A nanobody against a TetR/AcrR family ligand-binding domain

The starting design was a nanobody of 121 residues whose binding loops lay against a largely helical surface of its target, a Streptomyces protein containing the C-terminal ligand-binding domain of a TetR/AcrR family transcriptional regulator.

Target: MDPAEIDTGSLRGDFHAMAVREDDCSMEQDTALMRSLVMAVHNSPELLQEFREWLIEPEMAEINKVLQRAVERGEIRADNPAIEYVLHMMLGAFVARNLIDGLPPTQEFLLSYVNAVVLPALGA

Starting design: EVQLVESGGGTVQPGGSLRLSCEVSGTPVMLVLAGWDRQAPGKQRELVATINVDGSIDYADSVKGRFAISRDKDKNTVYLEMNNLKPEDTAVYYCDVIYLSIRFMRLVRSWGQGTQVTVSS

Predicted structure:
């Protein structure tokens, strides 16, 4: 787990830090794990509960801290409707990359997606 | 933090059996890609077996039909059952998991400290 809180002083910097990946594993294993998780949670309410509790809820909490700081800094509007969909966009991109392009969701891809989609949706 | 503790190693005669255990803490064993690697003296570490979240399993050709990987949700443990052991199976066996970190779906690999398996004639 990453012990450091993500707080670089800017929204772009924080999302950049979120997309950084340490490559201890192959991109093929990364894609296989995510695909297996999606398939398994679809068929198992118990496993979905574990996934949401261990992965989704903590991730949402960290994203909310990042977004709240960005609102306080005036980088995004507090009432921007995209705020509630940031994790949906990022997780969606991660999962869909292989399905759409036949390629792994690399750091370069995730950074490009953040810059082209997530930040503009937030008005940043 | 994810921690892995291997146990069950030891010395056996050729043809013998051992069961290795890898107790996982810090993440549910059902949400990881788990595996066993081994490293014999003077050799590179090699993949032995993996089990993915969906239950799909892969084995190295050298162990197919002799080794079985499994997991126990209640004990949060990964097992490697080793049968018909041969001297060439002598190695330190390492448990590993690949899991999603709570930091923005980042994948992380963790290794155990290893457990010695010795097959002596």
């Amino acid at each position: 787990m990453d012990p450091a809180e993500i707080d670089t002083g800017s929204l772009r910097g924080d999302f950049h830090a979120m997309a950084v990946r340490e490559d201890d594993c192959s991109m093929e294993q990364d894609t296989a794990l995510m695909r297996s998780l999606v398939m398994a949670v679809h068929n198992s309410p118990e496993l979905l509960q574990e996934f949401r509790e261990w992965l989704i809820e903590p991730e949402m909490a960290e994203i909310n801290k990042v977004l709240q700081r960005a609102v306080e800094r005036g980088e995004i509007r507090a009432d921007n409707p995209a705020i509630e969909y940031v994790l949906h966009m990022m997780l969606g991109a991660f999962v869909a990359r292989n399905l759409i392009d036949g390629l792994p969701p690399t750091q370069e891809f995730l950074l490009s997606y953040v810059n082209a989609v997530v930040l503009p949706a937030l008005g940043a | 933090e994810v921690q892995l503790v291997e146990s069950g190693g030891g010395t056996v005669q050729p043809g013998g059996s051992l069961r290795l255990s890898c107790e996982v803490s810090g993440t549910p064993v059902m949400l990881v890609l788990a595996g066993w690697d081994r490293q014999a003296p003077g050799k590179q570490r090699e993949l032995v077996a993996t089990i993915n979240v969906d239950g799909s399993i892969d084995y190295a050709d050298s162990v197919k039909g002799r080794f079985a990987i499994s997991r126990d949700k209640d004990k949060n443990t990964v097992y490697l059952e080793m049968n018909n052991l041969k001297p060439e199976d002598t190695a330190v066996y390492y448990c590993d998991v690949i899991y999603l970190s709570i930091r923005f779906m980042r994948l992380v690999r963790s290794w155990g400290q290893g457990t010695q398996v010795t097959v002596s004639s």

All structures and outcomes described here were computed, and none was checked by experiment. Numbering runs sequentially along each chain and follows no antibody convention.

In the binder's CDR1, P28 and L31 lay against the target helix bearing F51 and W54. CDR2 sat beside target S36, while CDR3 spread nonpolar side chains across target M18, L33, M34, I63 and L91. Each variant was made from the best design so far, called the parent.

The first mutation was V to I at position 53 in CDR2, where valine touched target S36 and L37. It was predicted to be tolerated but was not kept. Isoleucine also reached target L33, a gain perhaps offset by contacts lost elsewhere.

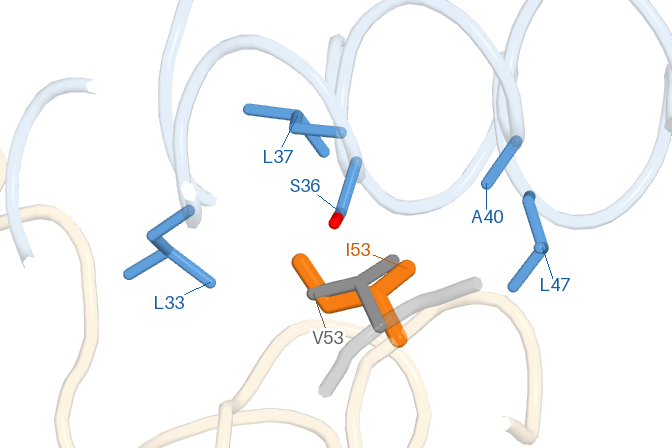
V to I at position 53, with the old side chain gray, the new one orange, and target residues including L33, S36 and L37 blue. Throughout, dashed lines are the polar contacts of just the one model drawn; the text counts only contacts that most of the models share.

The next variant combined D to F at position 54 with R to Y at position 106, replacing residues that touched target S36 and R21, respectively. It was predicted to bind more weakly and was dropped. The rings added contacts with target M39, A40 and E22, but binder N52 lost its hydrogen bond to target S36, and binder R103 its salt bridge to target E62. These losses may have mattered, though neither mutation could be blamed alone.

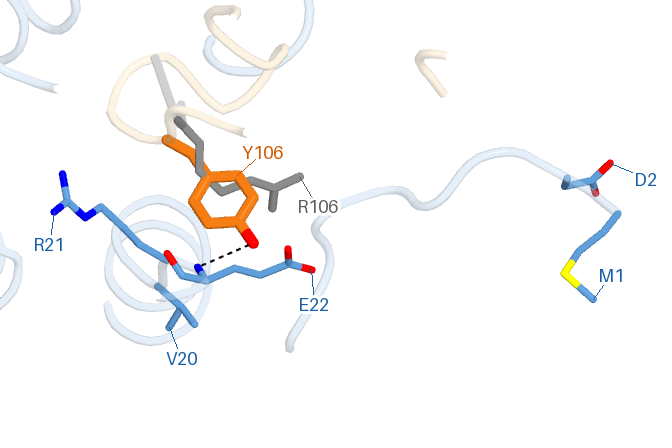
R to Y at position 106, with target V20, R21 and E22.

The aspartate beside target S36 was then changed alone, D to Y at position 54. Predicted binding was essentially unchanged, and the parent stayed. Like phenylalanine, tyrosine reached target M39 and A40 while the hydrogen bond from binder N52 disappeared, suggesting an even trade.

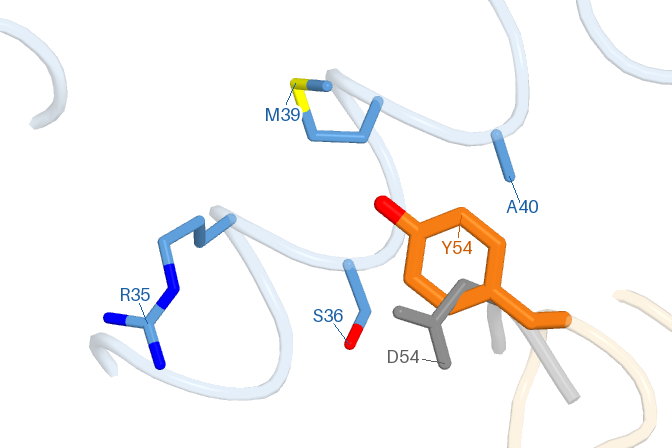
D to Y at position 54, with target S36, M39 and A40.

In CDR3, R to L at position 103 removed an arginine that hydrogen-bonded to the backbone of target D2 and paired with target E62. This variant was predicted to bind more tightly and became the parent. Leucine settled against target P3, M18 and I63, and its backbone hydrogen-bonded to target E59. Covering this nonpolar patch probably outweighed the lost polar interactions, for which water competes.

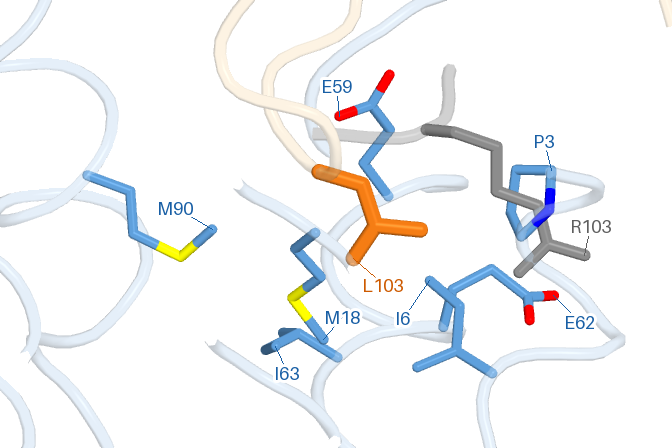
R to L at position 103, with target P3, M18, E59, E62 and I63.

The mutation P to L at position 28 replaced a CDR1 proline that now rested on target W54 and L55. It was predicted to be tolerated, without advantage, and was set aside. Leucine touched target W54 and P58. Binder M30 gained contacts as binder L31 lost them, so the loop apparently exchanged one fit for a comparable one.

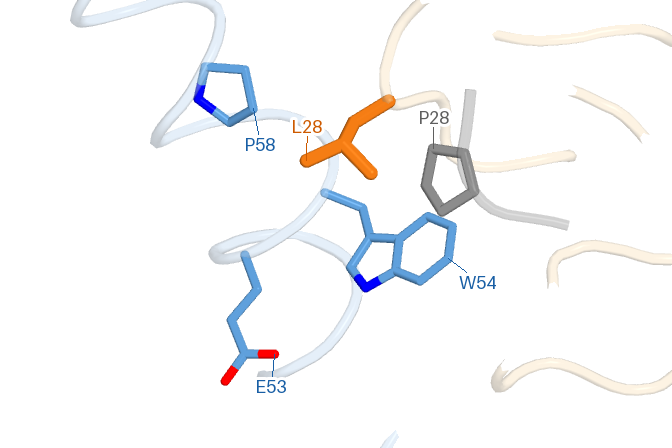
P to L at position 28, with the old binder laid onto the new pose beside target E53, W54 and P58.

Nearby, L to R at position 31 altered a side chain lying among target L37, L47, E50 and F51. The mutation was predicted to be severely damaging, and leucine stayed. The variant could not be placed reliably on the target, leaving its contacts unknown. A plausible cause was the cost of bringing a charge into mostly nonpolar surroundings.

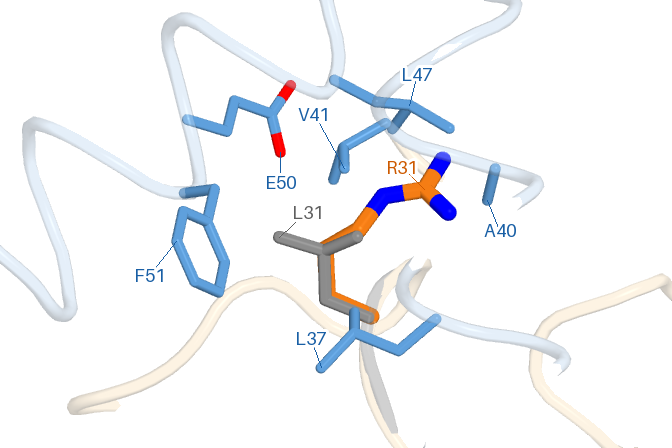
L to R at position 31, with the variant laid onto the earlier pose beside target L37, L47, E50 and F51.

Another variant carried M to V at position 105. The methionine touched target A19, M90 and L110, and its backbone hydrogen-bonded to target R21. Binding was predicted to remain about the same, so the parent was retained. Valine met target L91 and F94 instead, suggesting that a smaller nonpolar residue could find alternative partners here.

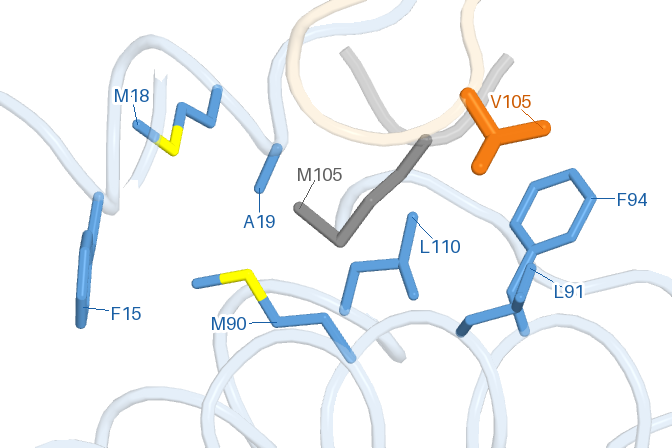
M to V at position 105, with target M90, L91, F94 and L110.

With S to K at position 101, the residue replaced was one that only grazed target E59. The change was predicted to be neutral and was not adopted. Lysine merely brushed target P3 and E59 and formed no salt bridge, which may explain why its charge brought no benefit.

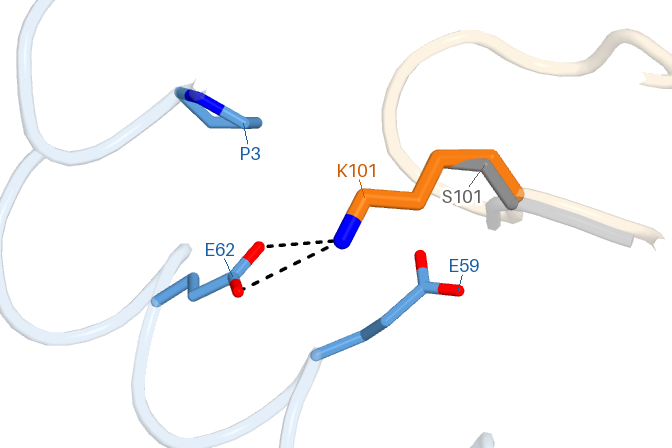
S to K at position 101, with target P3, E59 and E62.

Two CDR3 neighbours changed together, F to R at position 104 and M to G at position 105. The phenylalanine had lain against target M1, D2, P3, I6 and M18, and the methionine against target A19, M90 and L110. The pair was predicted to diminish binding and was discarded. Arginine hydrogen-bonded to the backbone of target M1 and D2, while glycine made little contact. The new bonds probably could not repay the lost nonpolar packing, though each mutation's share was unresolved.

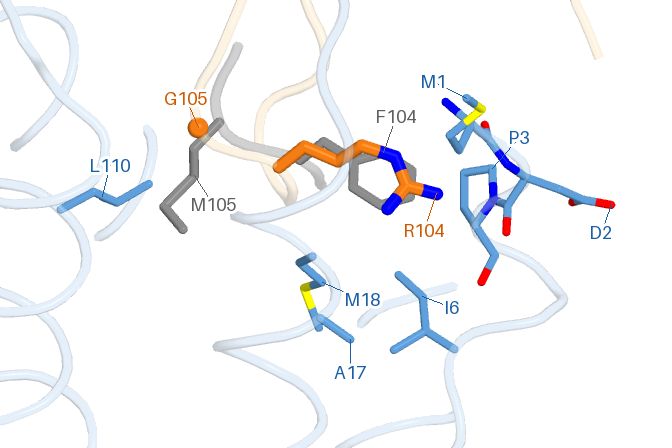
F to R at position 104 and M to G at position 105, with target M1, D2, M18 and L110.

Next, P to G at position 28 accompanied F to V at position 104, affecting the contacts with target W54 and L55 and those with the target's N-terminus and M18. This variant was predicted to bind far more weakly and was not kept. Both smaller residues scarcely reached the target, and CDR1 contacts shifted away from binder L31. Losing packing at two sites was a likely cause, and glycine may also have loosened the loop.

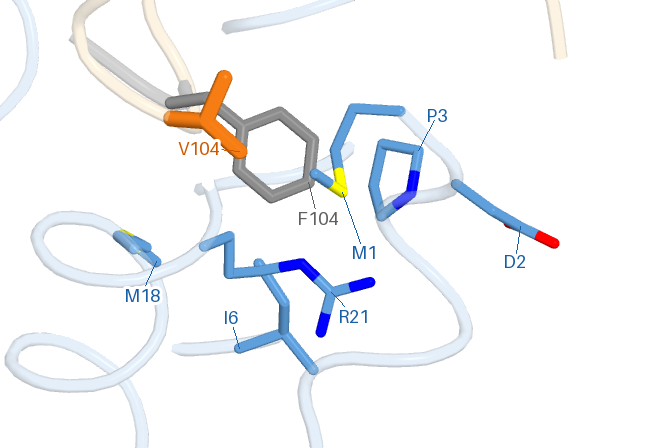
F to V at position 104, with target P3, I6 and M18.

In CDR2, N to D at position 52 changed a residue that by now only skirted target L33 and S36. Predicted binding held steady, and asparagine remained. Aspartate formed a hydrogen bond to target S36, perhaps worth no more than the interactions with water it displaced.

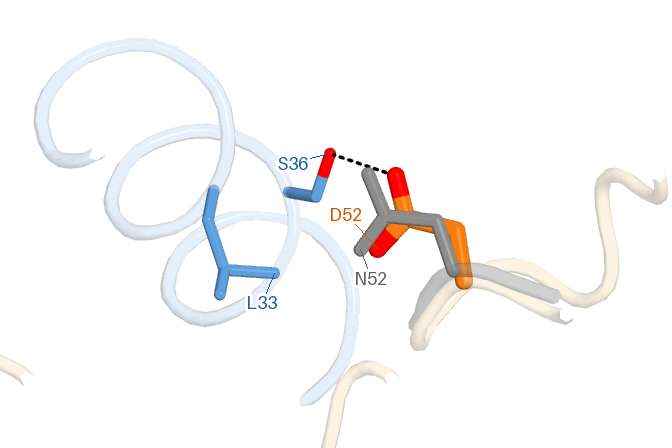
N to D at position 52, with target L33 and S36.

The methionine against target A19, M90 and L110 was then replaced through M to N at position 105. This was predicted to be damaging, and the parent stood. Asparagine still contacted target M90 and L110, along with F94. Since valine had been tolerated, the likely problem was a polar amide among nonpolar groups.

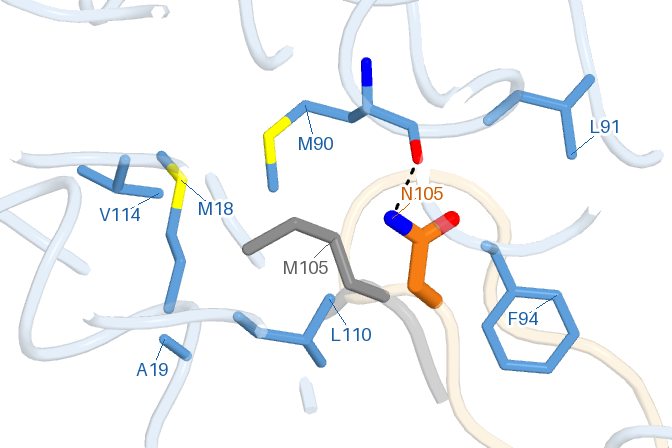
M to N at position 105, with target M90, F94 and L110.

Further along CDR3, L to F at position 107 enlarged a side chain touching target D30 and L33. The mutation was predicted to boost binding and was carried forward with L103. Phenylalanine kept those contacts and extended to target M34 and F94, apparently filling nonpolar space that leucine had left open.

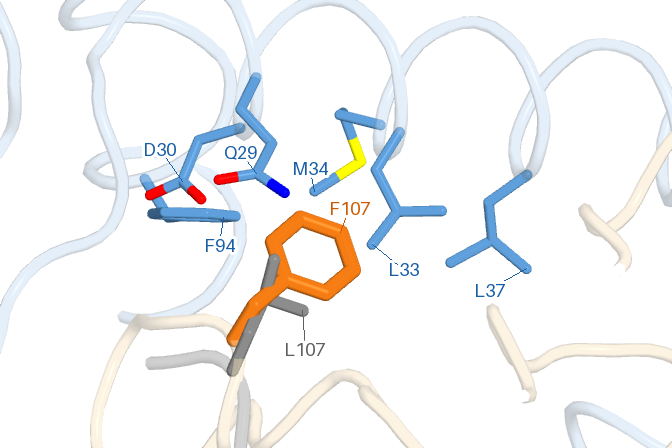
L to F at position 107, with target D30, L33, M34 and F94.

In this new parent, M to G at position 105 was made alone. The methionine touched target M90 and L110, with a backbone hydrogen bond to target R21. Binding was predicted to diminish sharply, so methionine was retained. Glycine lost these interactions, and binder F104 lost contact with target I6. The side chain therefore seemed both to cover target surface and to steady the loop.

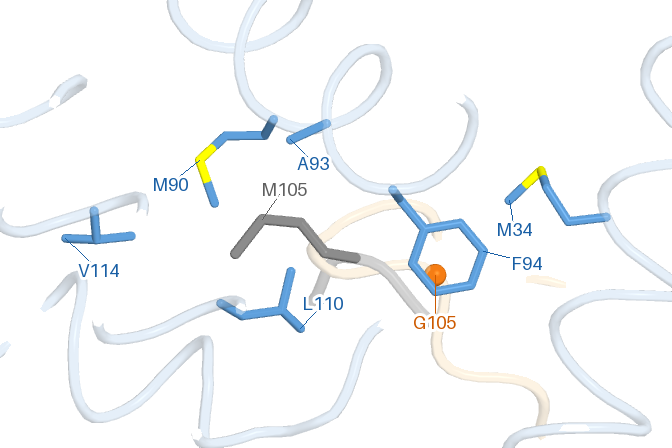
M to G at position 105, with target M90, F94 and L110.

Back in CDR1, L to F at position 31 changed the leucine among target L37, L47, E50 and F51. The variant was predicted to bind more weakly and was dropped. The ring touched the same residues, but binder P28 lost contact with target L55, and binder K73 with target E46. The extra bulk may have displaced its surroundings, consistent with a site that suited leucine better than either larger replacement.

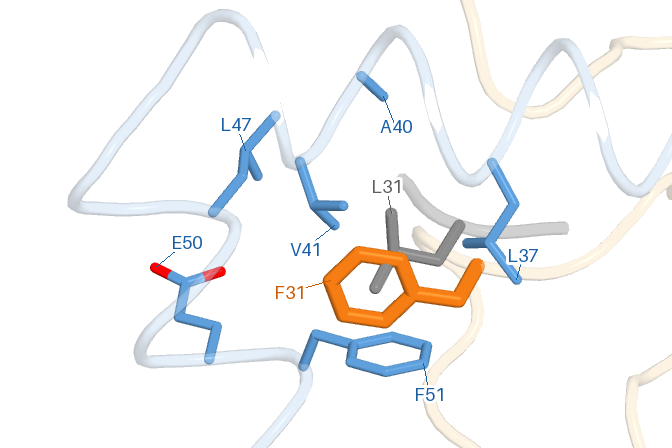
L to F at position 31, with target L37, L47, E50 and F51.

A further variant paired P to K at position 28 with V to I at position 53. The proline rested on target W54 and L55, and the valine on target S36. The combination was predicted to be advantageous, and both mutations were kept. Lysine lay along target W54 and P58 and formed a salt bridge with target E53, while isoleucine touched target S36, L37 and A40. Binder E1 and T27 gained hydrogen bonds to target D2 as binder L31 lost contacts. Isoleucine's earlier neutrality pointed toward lysine, but that was in a different parent, and lysine was never tried alone.

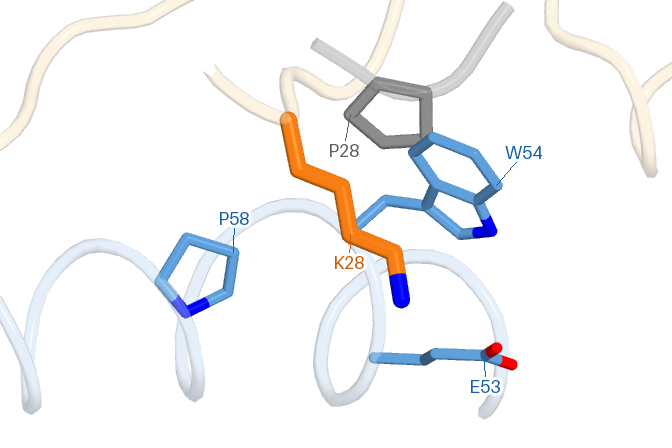
P to K at position 28, with the old binder laid onto the new pose beside target E53, W54 and P58.

This variant, carrying K28, I53, L103 and F107, was the best overall. Its interface was modelled with confidence, and it was predicted to bind far more tightly than the starting design.

Final design: EVQLVESGGGTVQPGGSLRLSCEVSGTKVMLVLAGWDRQAPGKQRELVATINIDGSIDYADSVKGRFAISRDKDKNTVYLEMNNLKPEDTAVYYCDVIYLSILFMRFVRSWGQGTQVTVSS

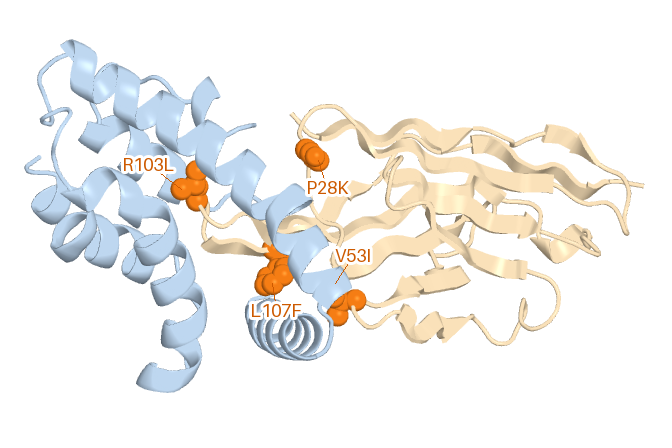
The whole final complex, with the target pale blue, the binder pale orange and the side chains that differ from the start as orange spheres.

The predictions favored a binder anchored by a nonpolar CDR3. Binder L100 and I102 covered the surface around target L55, leucine at 103 met target P3, M18 and I63, and phenylalanine at 107 reached target M34 and F94. Position 105 called for a nonpolar side chain, either methionine or valine. Phenylalanine at 104 appeared worth keeping, although it was only replaced alongside other mutations. Outside CDR3, the favored combination was lysine at 28, beside target E53 and W54, with isoleucine at 53. The predictions argued against glycine or asparagine at 105 and against arginine or phenylalanine at 31, while extra contacts from 52 or 54 and a charge at 101 offered no gain.